Student: What is the target, and where does the binder sit?

Tutor: It is a Bacteroidota protein containing a dihydroneopterin aldolase/epimerase domain. The site spans two stretches: a helix leading through a loop into a strand, and another strand followed by a partly hydrophobic loop. All structures and binding outcomes here are predictions from modeled complexes, not measurements.

Student: The target sequence is: MLTVSVMNALFNAPVGLYPQEAHTMNKIQIDLKVSTPADIQSLPMIDYTVLYAMIKEVMQAPHKTLETIVTAVYHKVKALHKETSVSIHVRKLNPPISGILDYTEVSFAD

The starting minibinder, with 79 residues, is: NPYLDVENMTPEEKAEMAQRLRRNLDQHYNYLRGYFRYIAKLEADGSPEAAEQIVETRAAVVETLDNIREATEMLAELQ

The predicted pose of the binder on its target:
């Protein structure tokens, strides 16, 4: 199994369902792992700079939820690497809610 | 304090928790600034729709102020 990862990619973006949240910035952290069966003597090429560029492009668009970020990244990766397994974690760091937590997260893996 | 057992925390644990709370507190203040900018824009608009949105945004301000008070009180306990 070969896995190519982009870990802790950080962005500043407004993310939230309510209209007033379009006027607040959040730190969004994304982990992406792309996996495929592989022979160690003949590893396939999965370019992590391309993977990071996909995440950057997704984050240039507006999002109301973390789920839409997950969906957009998933589809971009699958469009290029159709037969790979994809694992995506999207975090909203230090969300301004009651209590003590470091982040909220939405994740998907196939 | 429903989140912290301060009497049983080491100095290192207190320092780490205080740093986490300061990061959360910074984000609460950032949200407040965004909300006040939005309210100013809505006040300049003056439409009935903008007036309704001001009411909702002020409710968000009150909630954020409560969260700031909560985090500030926890920081004081760690010191």
């Amino acid at each position: 199994m070969l896995t190519v990862s982009v870990m802790n990619a950080l962005f500043n973006a407004p993310v939230g369902l309510y209209p007033q949240e379009a006027h607040t910035m959040n730190k969004i952290q994304i982990d992406l792992k792309v996996s495929t069966p592989a022979d160690i003597q003949s590893l396939p090429m999965i370019d992590y700079t391309v993977l990071y560029a996909m995440i950057k492009e997704v984050m240039q668009a507006p999002h109301k939820t973390l789920e839409t970020i997950v969906t957009a990244v998933y589809h971009k990766v699958k469009a290029l690497h159709k037969e790979t397994s994809v694992s995506i974690h999207v975090r909203k760091l230090n969300p301004p809610i009651s209590g003590i937590l470091d982040y909220t997260e939405v994740s998907f893996a196939d | 304090n429903p989140y912290l057992d301060v009497e049983n925390m080491t100095p290192e644990e207190k320092a780490e928790m205080a740093q986490r709370l300061r990061r959360n507190l910074d984000q609460h203040y950032n949200y407040l600034r965004g909300y006040f900018r939005y309210i100013a824009k809505l006040e300049a608009d003056g439409s009935p729709e903008a007036a309704e949105q001001i009411v909702e945004t002020r409710a968000a301000v009150v909630e954020t102020l409560d969260n700031i008070r909560e985090a500030t009180e926890m920081l004081a306990e760690l010191q």

How should E63I rank against this starting design?

Tutor: Above it, by prediction. Glu63, in the binder's second helix, has no lasting target contact, whereas Ile63 rests against target Ile97 and Ser98. A branched hydrocarbon probably suits this loop better than a charge. Binder Gln27 and Tyr31 also gain contacts, while Tyr3 and Leu4 lose theirs. This design becomes the running best.

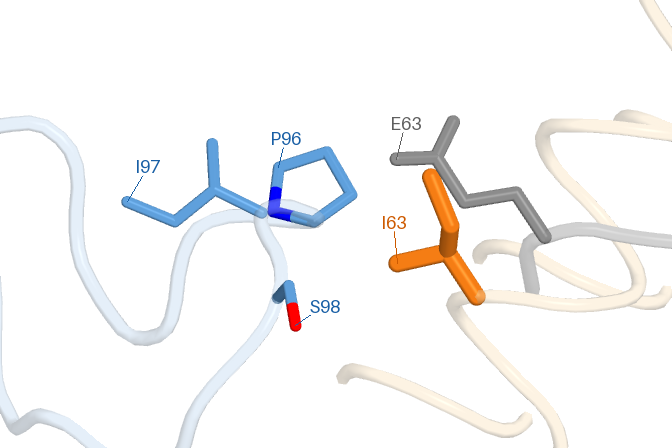
E63I beside target Pro96, Ile97 and Ser98, with the old side chain gray, the new one orange and target residues blue. Dashes in these pictures mark polar contacts in a single prediction; the text counts only contacts that most of the models share.

Student: Would I63N/E70M bind more weakly than the running best, or more strongly?

Tutor: More weakly, the prediction says. Met70, in the second helix, meets target Ile100 as Glu70 does, but polar Asn63 gives up target Ile97 and Ser98. That loss is the likelier cause, though neither replacement is isolated.

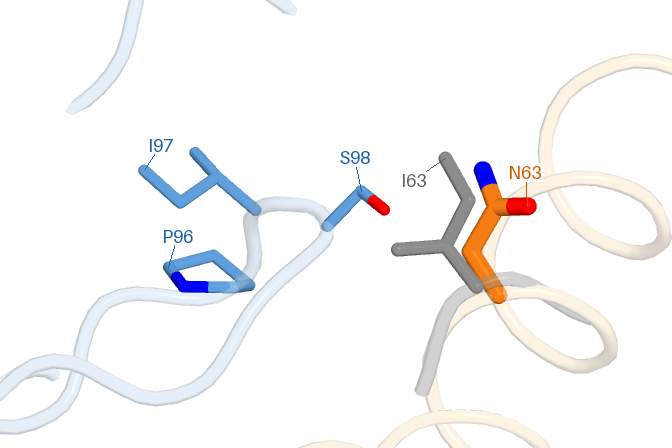
I63N beside target Pro96, Ile97 and Ser98.

Student: Would R23L/H28F make the binder bind any differently?

Tutor: Yes, it is expected to bind more weakly. In the first helix, Arg23 grazes target Asn94, and Leu23 grazes Lys27 too. His28 brushes target Asn94, Pro95 and Pro96, whereas Phe28 lies against Ile100. The new hydrophobic contact apparently fails to repay the loss of the polar side chains.

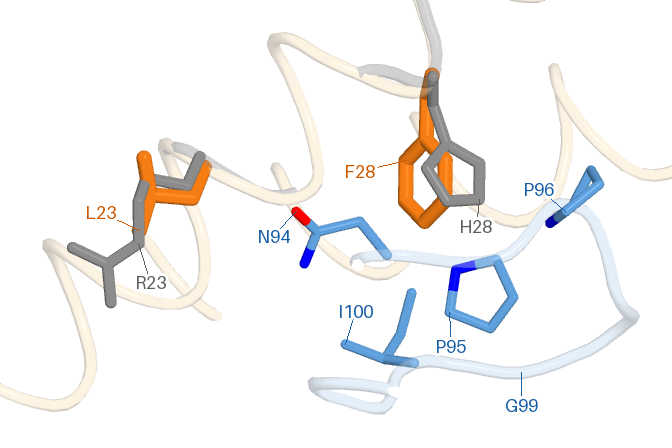
R23L/H28F near target Asn94, Pro96 and Ile100.

Student: Is P2A/Y35Q enhancing, neutral or detrimental for affinity?

Tutor: Severely detrimental, as modeled, and the binder cannot be placed reliably. Pro2, in its opening loop, has no stable contact, while first-helix Tyr35 leans on target Gln20 and Thr24. Losing that broad ring is therefore the stronger suspect.

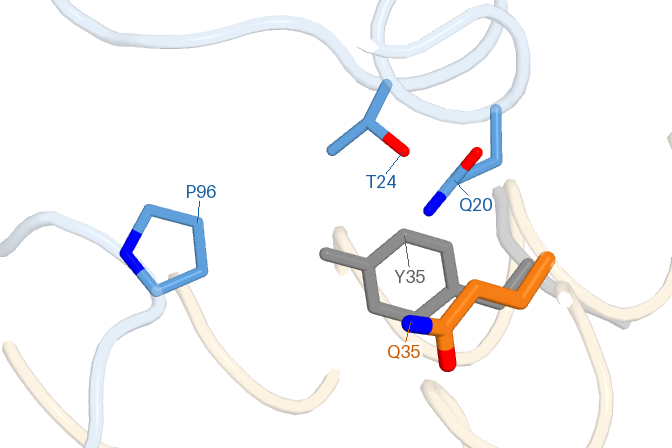
Y35Q with target Gln20, Thr24 and Pro96.

Student: Where should M74L rank against the running best?

Tutor: About level in predicted binding. Second-helix Met74 only skims target Ile100, and Leu74 makes no lasting contact, so little seems to be at stake. Methionine stays.

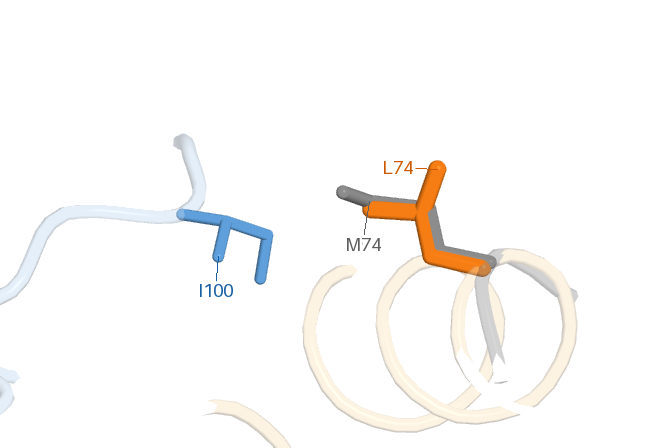
M74L near target Ile100.

Student: Would E43K bind more weakly or more strongly?

Tutor: More weakly, as computed. This reverses a first-helix charge, but neither Glu43 nor Lys43 steadily touches the target. Binder Gln27 loses its contact with target Lys27, yet the contacts offer no direct explanation.

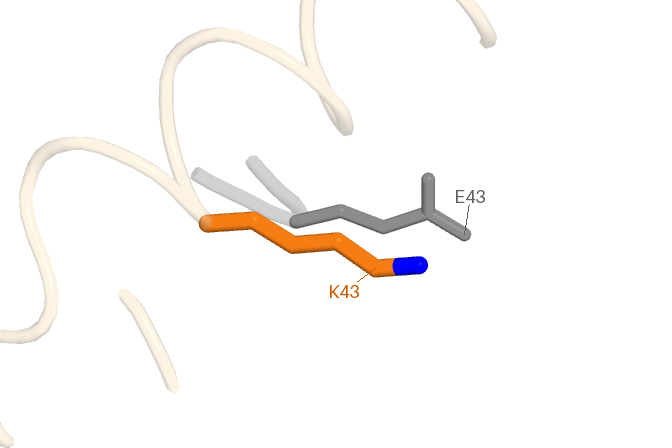
E43K, with no target residue close enough to draw.

Student: Would T64V/E70R change binding?

Tutor: Yes, stronger binding is predicted. In the second helix, Thr64 has no stable contact, while Val64 brushes target Pro96. Arg70 lies against target Ile100, as Glu70 does. Elsewhere, binder Ala60 reaches target Gln20, and binder Tyr31 loses its hydrogen bond to target Asn26. Valine may suit the nonpolar proline, and arginine a loop bearing Asp102, but their shares cannot be separated. Both join E63I in the running best.

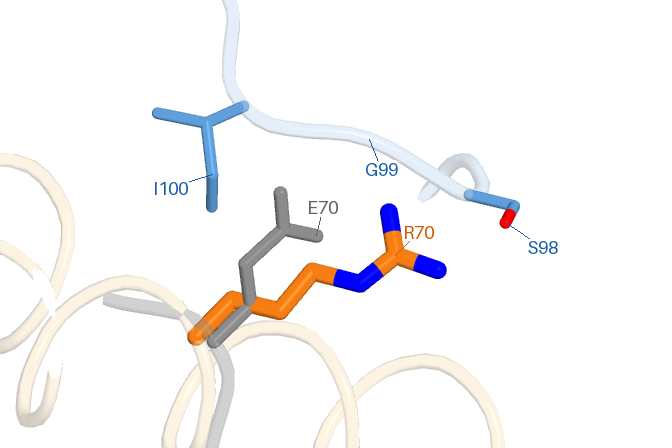
E70R beside target Ser98, Gly99 and Ile100.

Student: How would you classify the effect of K41E on affinity?

Tutor: Neutral, by prediction. First-helix Lys41 has no steady partner, and Glu41 only grazes target His23, probably too lightly to matter. It is not kept.

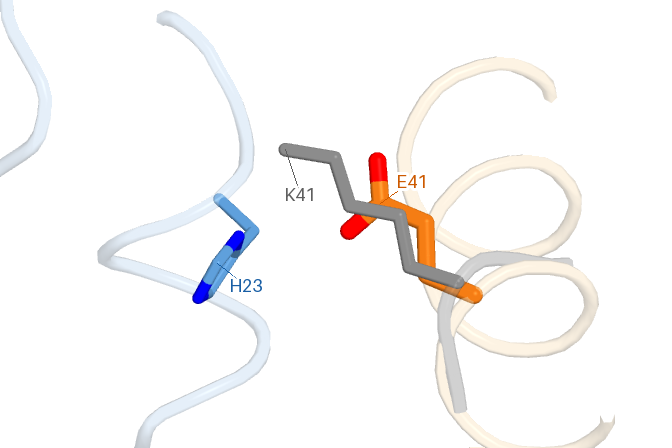
K41E near target His23.

Student: How should K41E/E43K rank?

Tutor: Roughly level with the running best, as modeled. Glu41 again brushes target His23, and position 43 stays off the interface. The charge changes might offset each other, but the background also differs from the one used for E43K alone. Neither is carried forward.

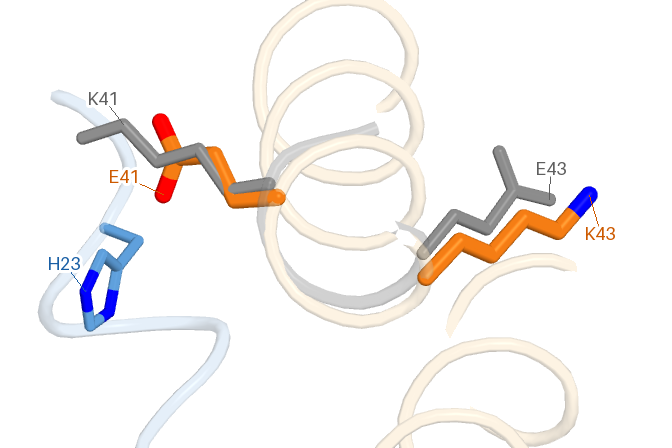
K41E/E43K with target His23.

Student: Would Y38F/Q53L be weaker or stronger?

Tutor: Probably neither; predicted binding is about equal. In the first helix, Phe38 keeps Tyr38's contacts with target Pro19, Gln20 and His23, suggesting the hydroxyl is dispensable. In the second, Leu53 retains Gln53's contact with target Pro19 but cannot keep its hydrogen bond to Gln20. The running best stands.

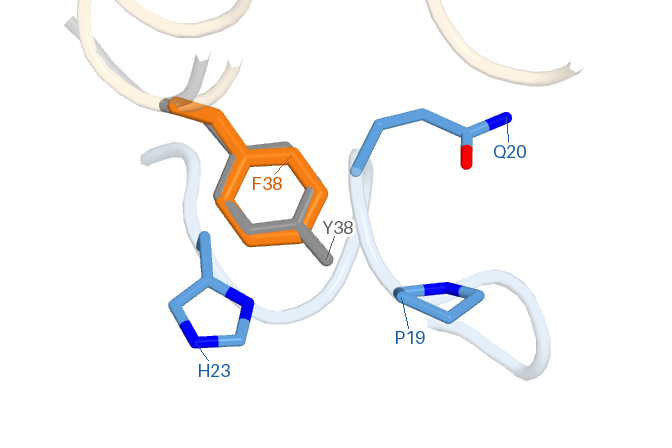
Y38F beside target Pro19, Gln20 and His23.

Student: Would D45E/E73S bind any differently?

Tutor: No, essentially no difference is expected. Position 45 in the first helix and position 73 in the second lack steady target contacts before and after. Neither replacement is kept.

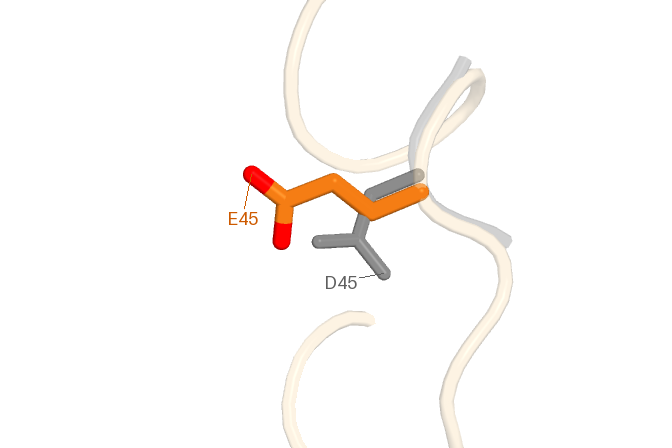
D45E, with no target residue near enough to show.

Student: Is Y35Q/Q53T enhancing, neutral or detrimental?

Tutor: Strongly detrimental in the prediction. Binder Tyr35 covers target Gln20 and Thr24, while Gln35 merely grazes Thr24. The shorter Thr53 loses Gln53's hold on target Pro19 and Gln20. Binder Asn24, Ala60 and Asn67 shed contacts too. Both designs containing Y35Q fall far behind, which implicates the ring, though it is never replaced alone.

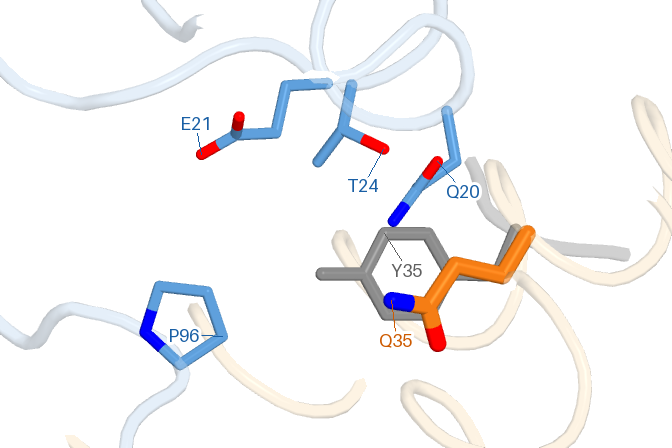
Y35Q with target Gln20, Glu21, Thr24 and Pro96.

Student: Where should L78A rank?

Tutor: About level with the running best, as computed. Neither leucine nor alanine engages the target from this end of the second helix, so trimming it apparently costs little. Leucine stays.

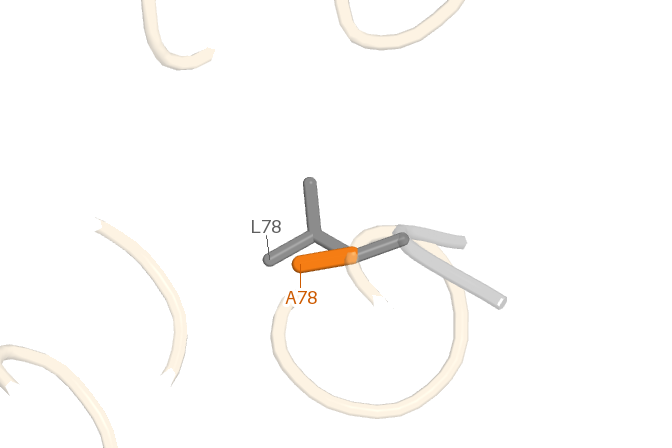
L78A, with no target residue within drawing range.

Student: Would H28R/I63E bind more weakly or more strongly?

Tutor: Far more weakly, by prediction. Arg28 trades His28's light contacts for hydrogen bonds to the backbone of target Pro95, Ile97 and Gly99. However, Glu63 loses the packing against target Ile97 and Ser98, and binder Asn24, Gln27 and Asn67 lose contacts. Undoing E63I probably explains some of the drop, and the long arginine may add to it. New hydrogen bonds do not guarantee a gain.

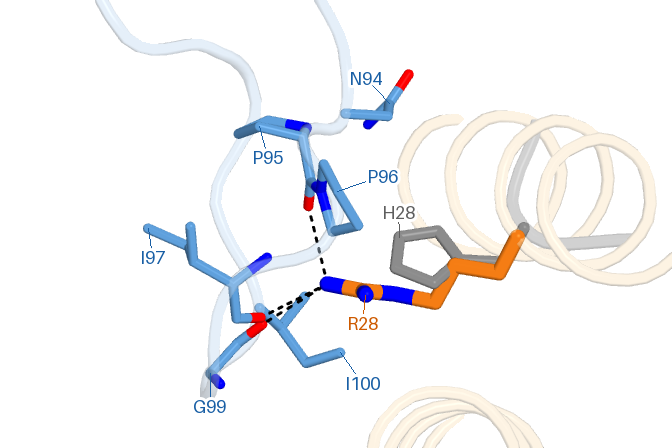
H28R beside target Pro95, Ile97 and Gly99.

Student: Would E73S alone change binding?

Tutor: No, hardly any change is predicted. Neither Glu73 nor Ser73 has a lasting target contact, consistent with D45E/E73S. The running best is unchanged.

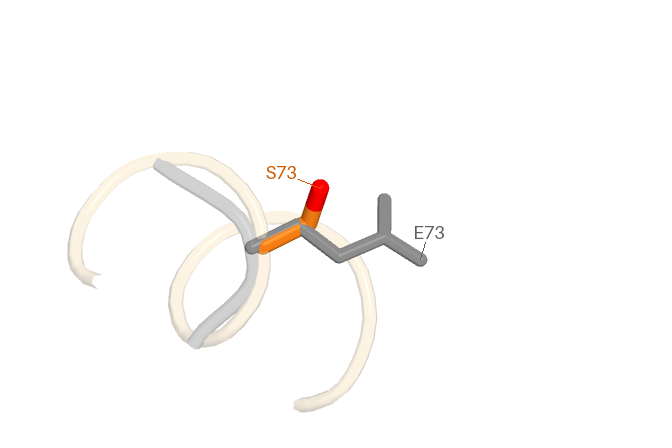
E73S, with no target residue close enough to appear.

Student: How would you classify H28T?

Tutor: Detrimental to modeled affinity. Thr28 loses His28's light touch on target Asn94, Pro95 and Pro96. Binder Met74 also leaves target Ile100, although Tyr31 regains its hydrogen bond to target Asn26. Since designs with phenylalanine or arginine here also fall behind, histidine's particular size and polarity may fit this loop.

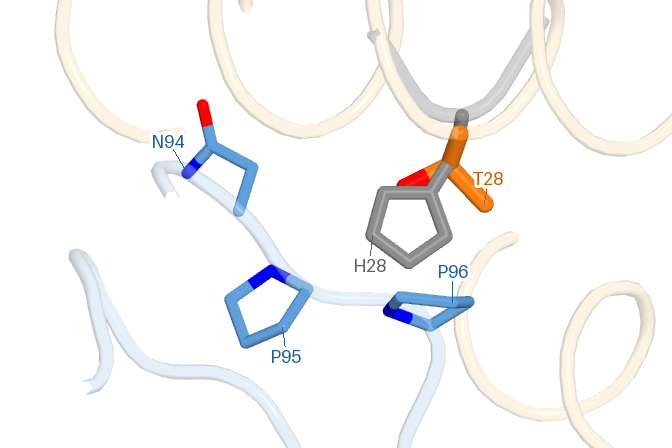
H28T beside target Asn94, Pro95 and Pro96.

Student: Which design is best overall?

Tutor: E63I/T64V/E70R, predicted to bind far better than the start, with a confidently modeled interface. Its sequence is: NPYLDVENMTPEEKAEMAQRLRRNLDQHYNYLRGYFRYIAKLEADGSPEAAEQIVETRAAVVIVLDNIRRATEMLAELQ

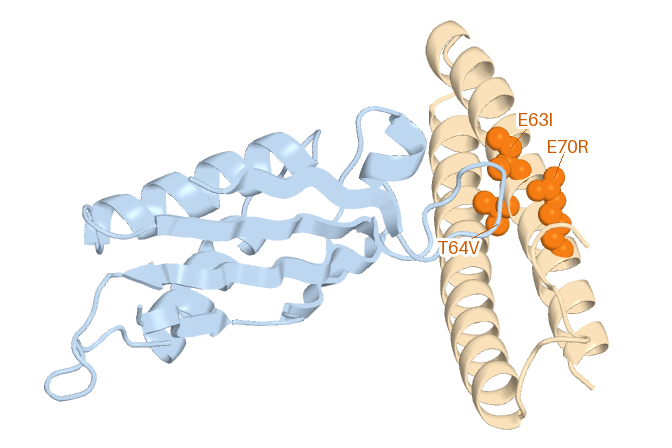
The final complex, with the target pale blue, the binder pale orange and the side chains of E63I/T64V/E70R as orange spheres.

Student: What does this target want from a binder?

Tutor: The predictions favor hydrophobic Ile63 against target Ile97 and Ser98, the clearest single gain. They also favor Val64 and Arg70 as a pair, near target Pro96 and Ile100. Around target Gln20, they favor aromatic rings: tyrosine at binder position 35, and tyrosine or phenylalanine at 38. Glutamine or leucine at 53 reaches target Pro19.

Binder Gln27, Asn30, Tyr31 and Asn67 hydrogen-bond to the target backbone, and binder Arg20 forms a salt bridge with target Asp102, though no design varies them.

The predictions argue against polar residues at binder position 63, losing the ring at 35, replacing His28, or E43K alone. The replacements tried at 41, 45, 73, 74 and 78 make little predicted difference.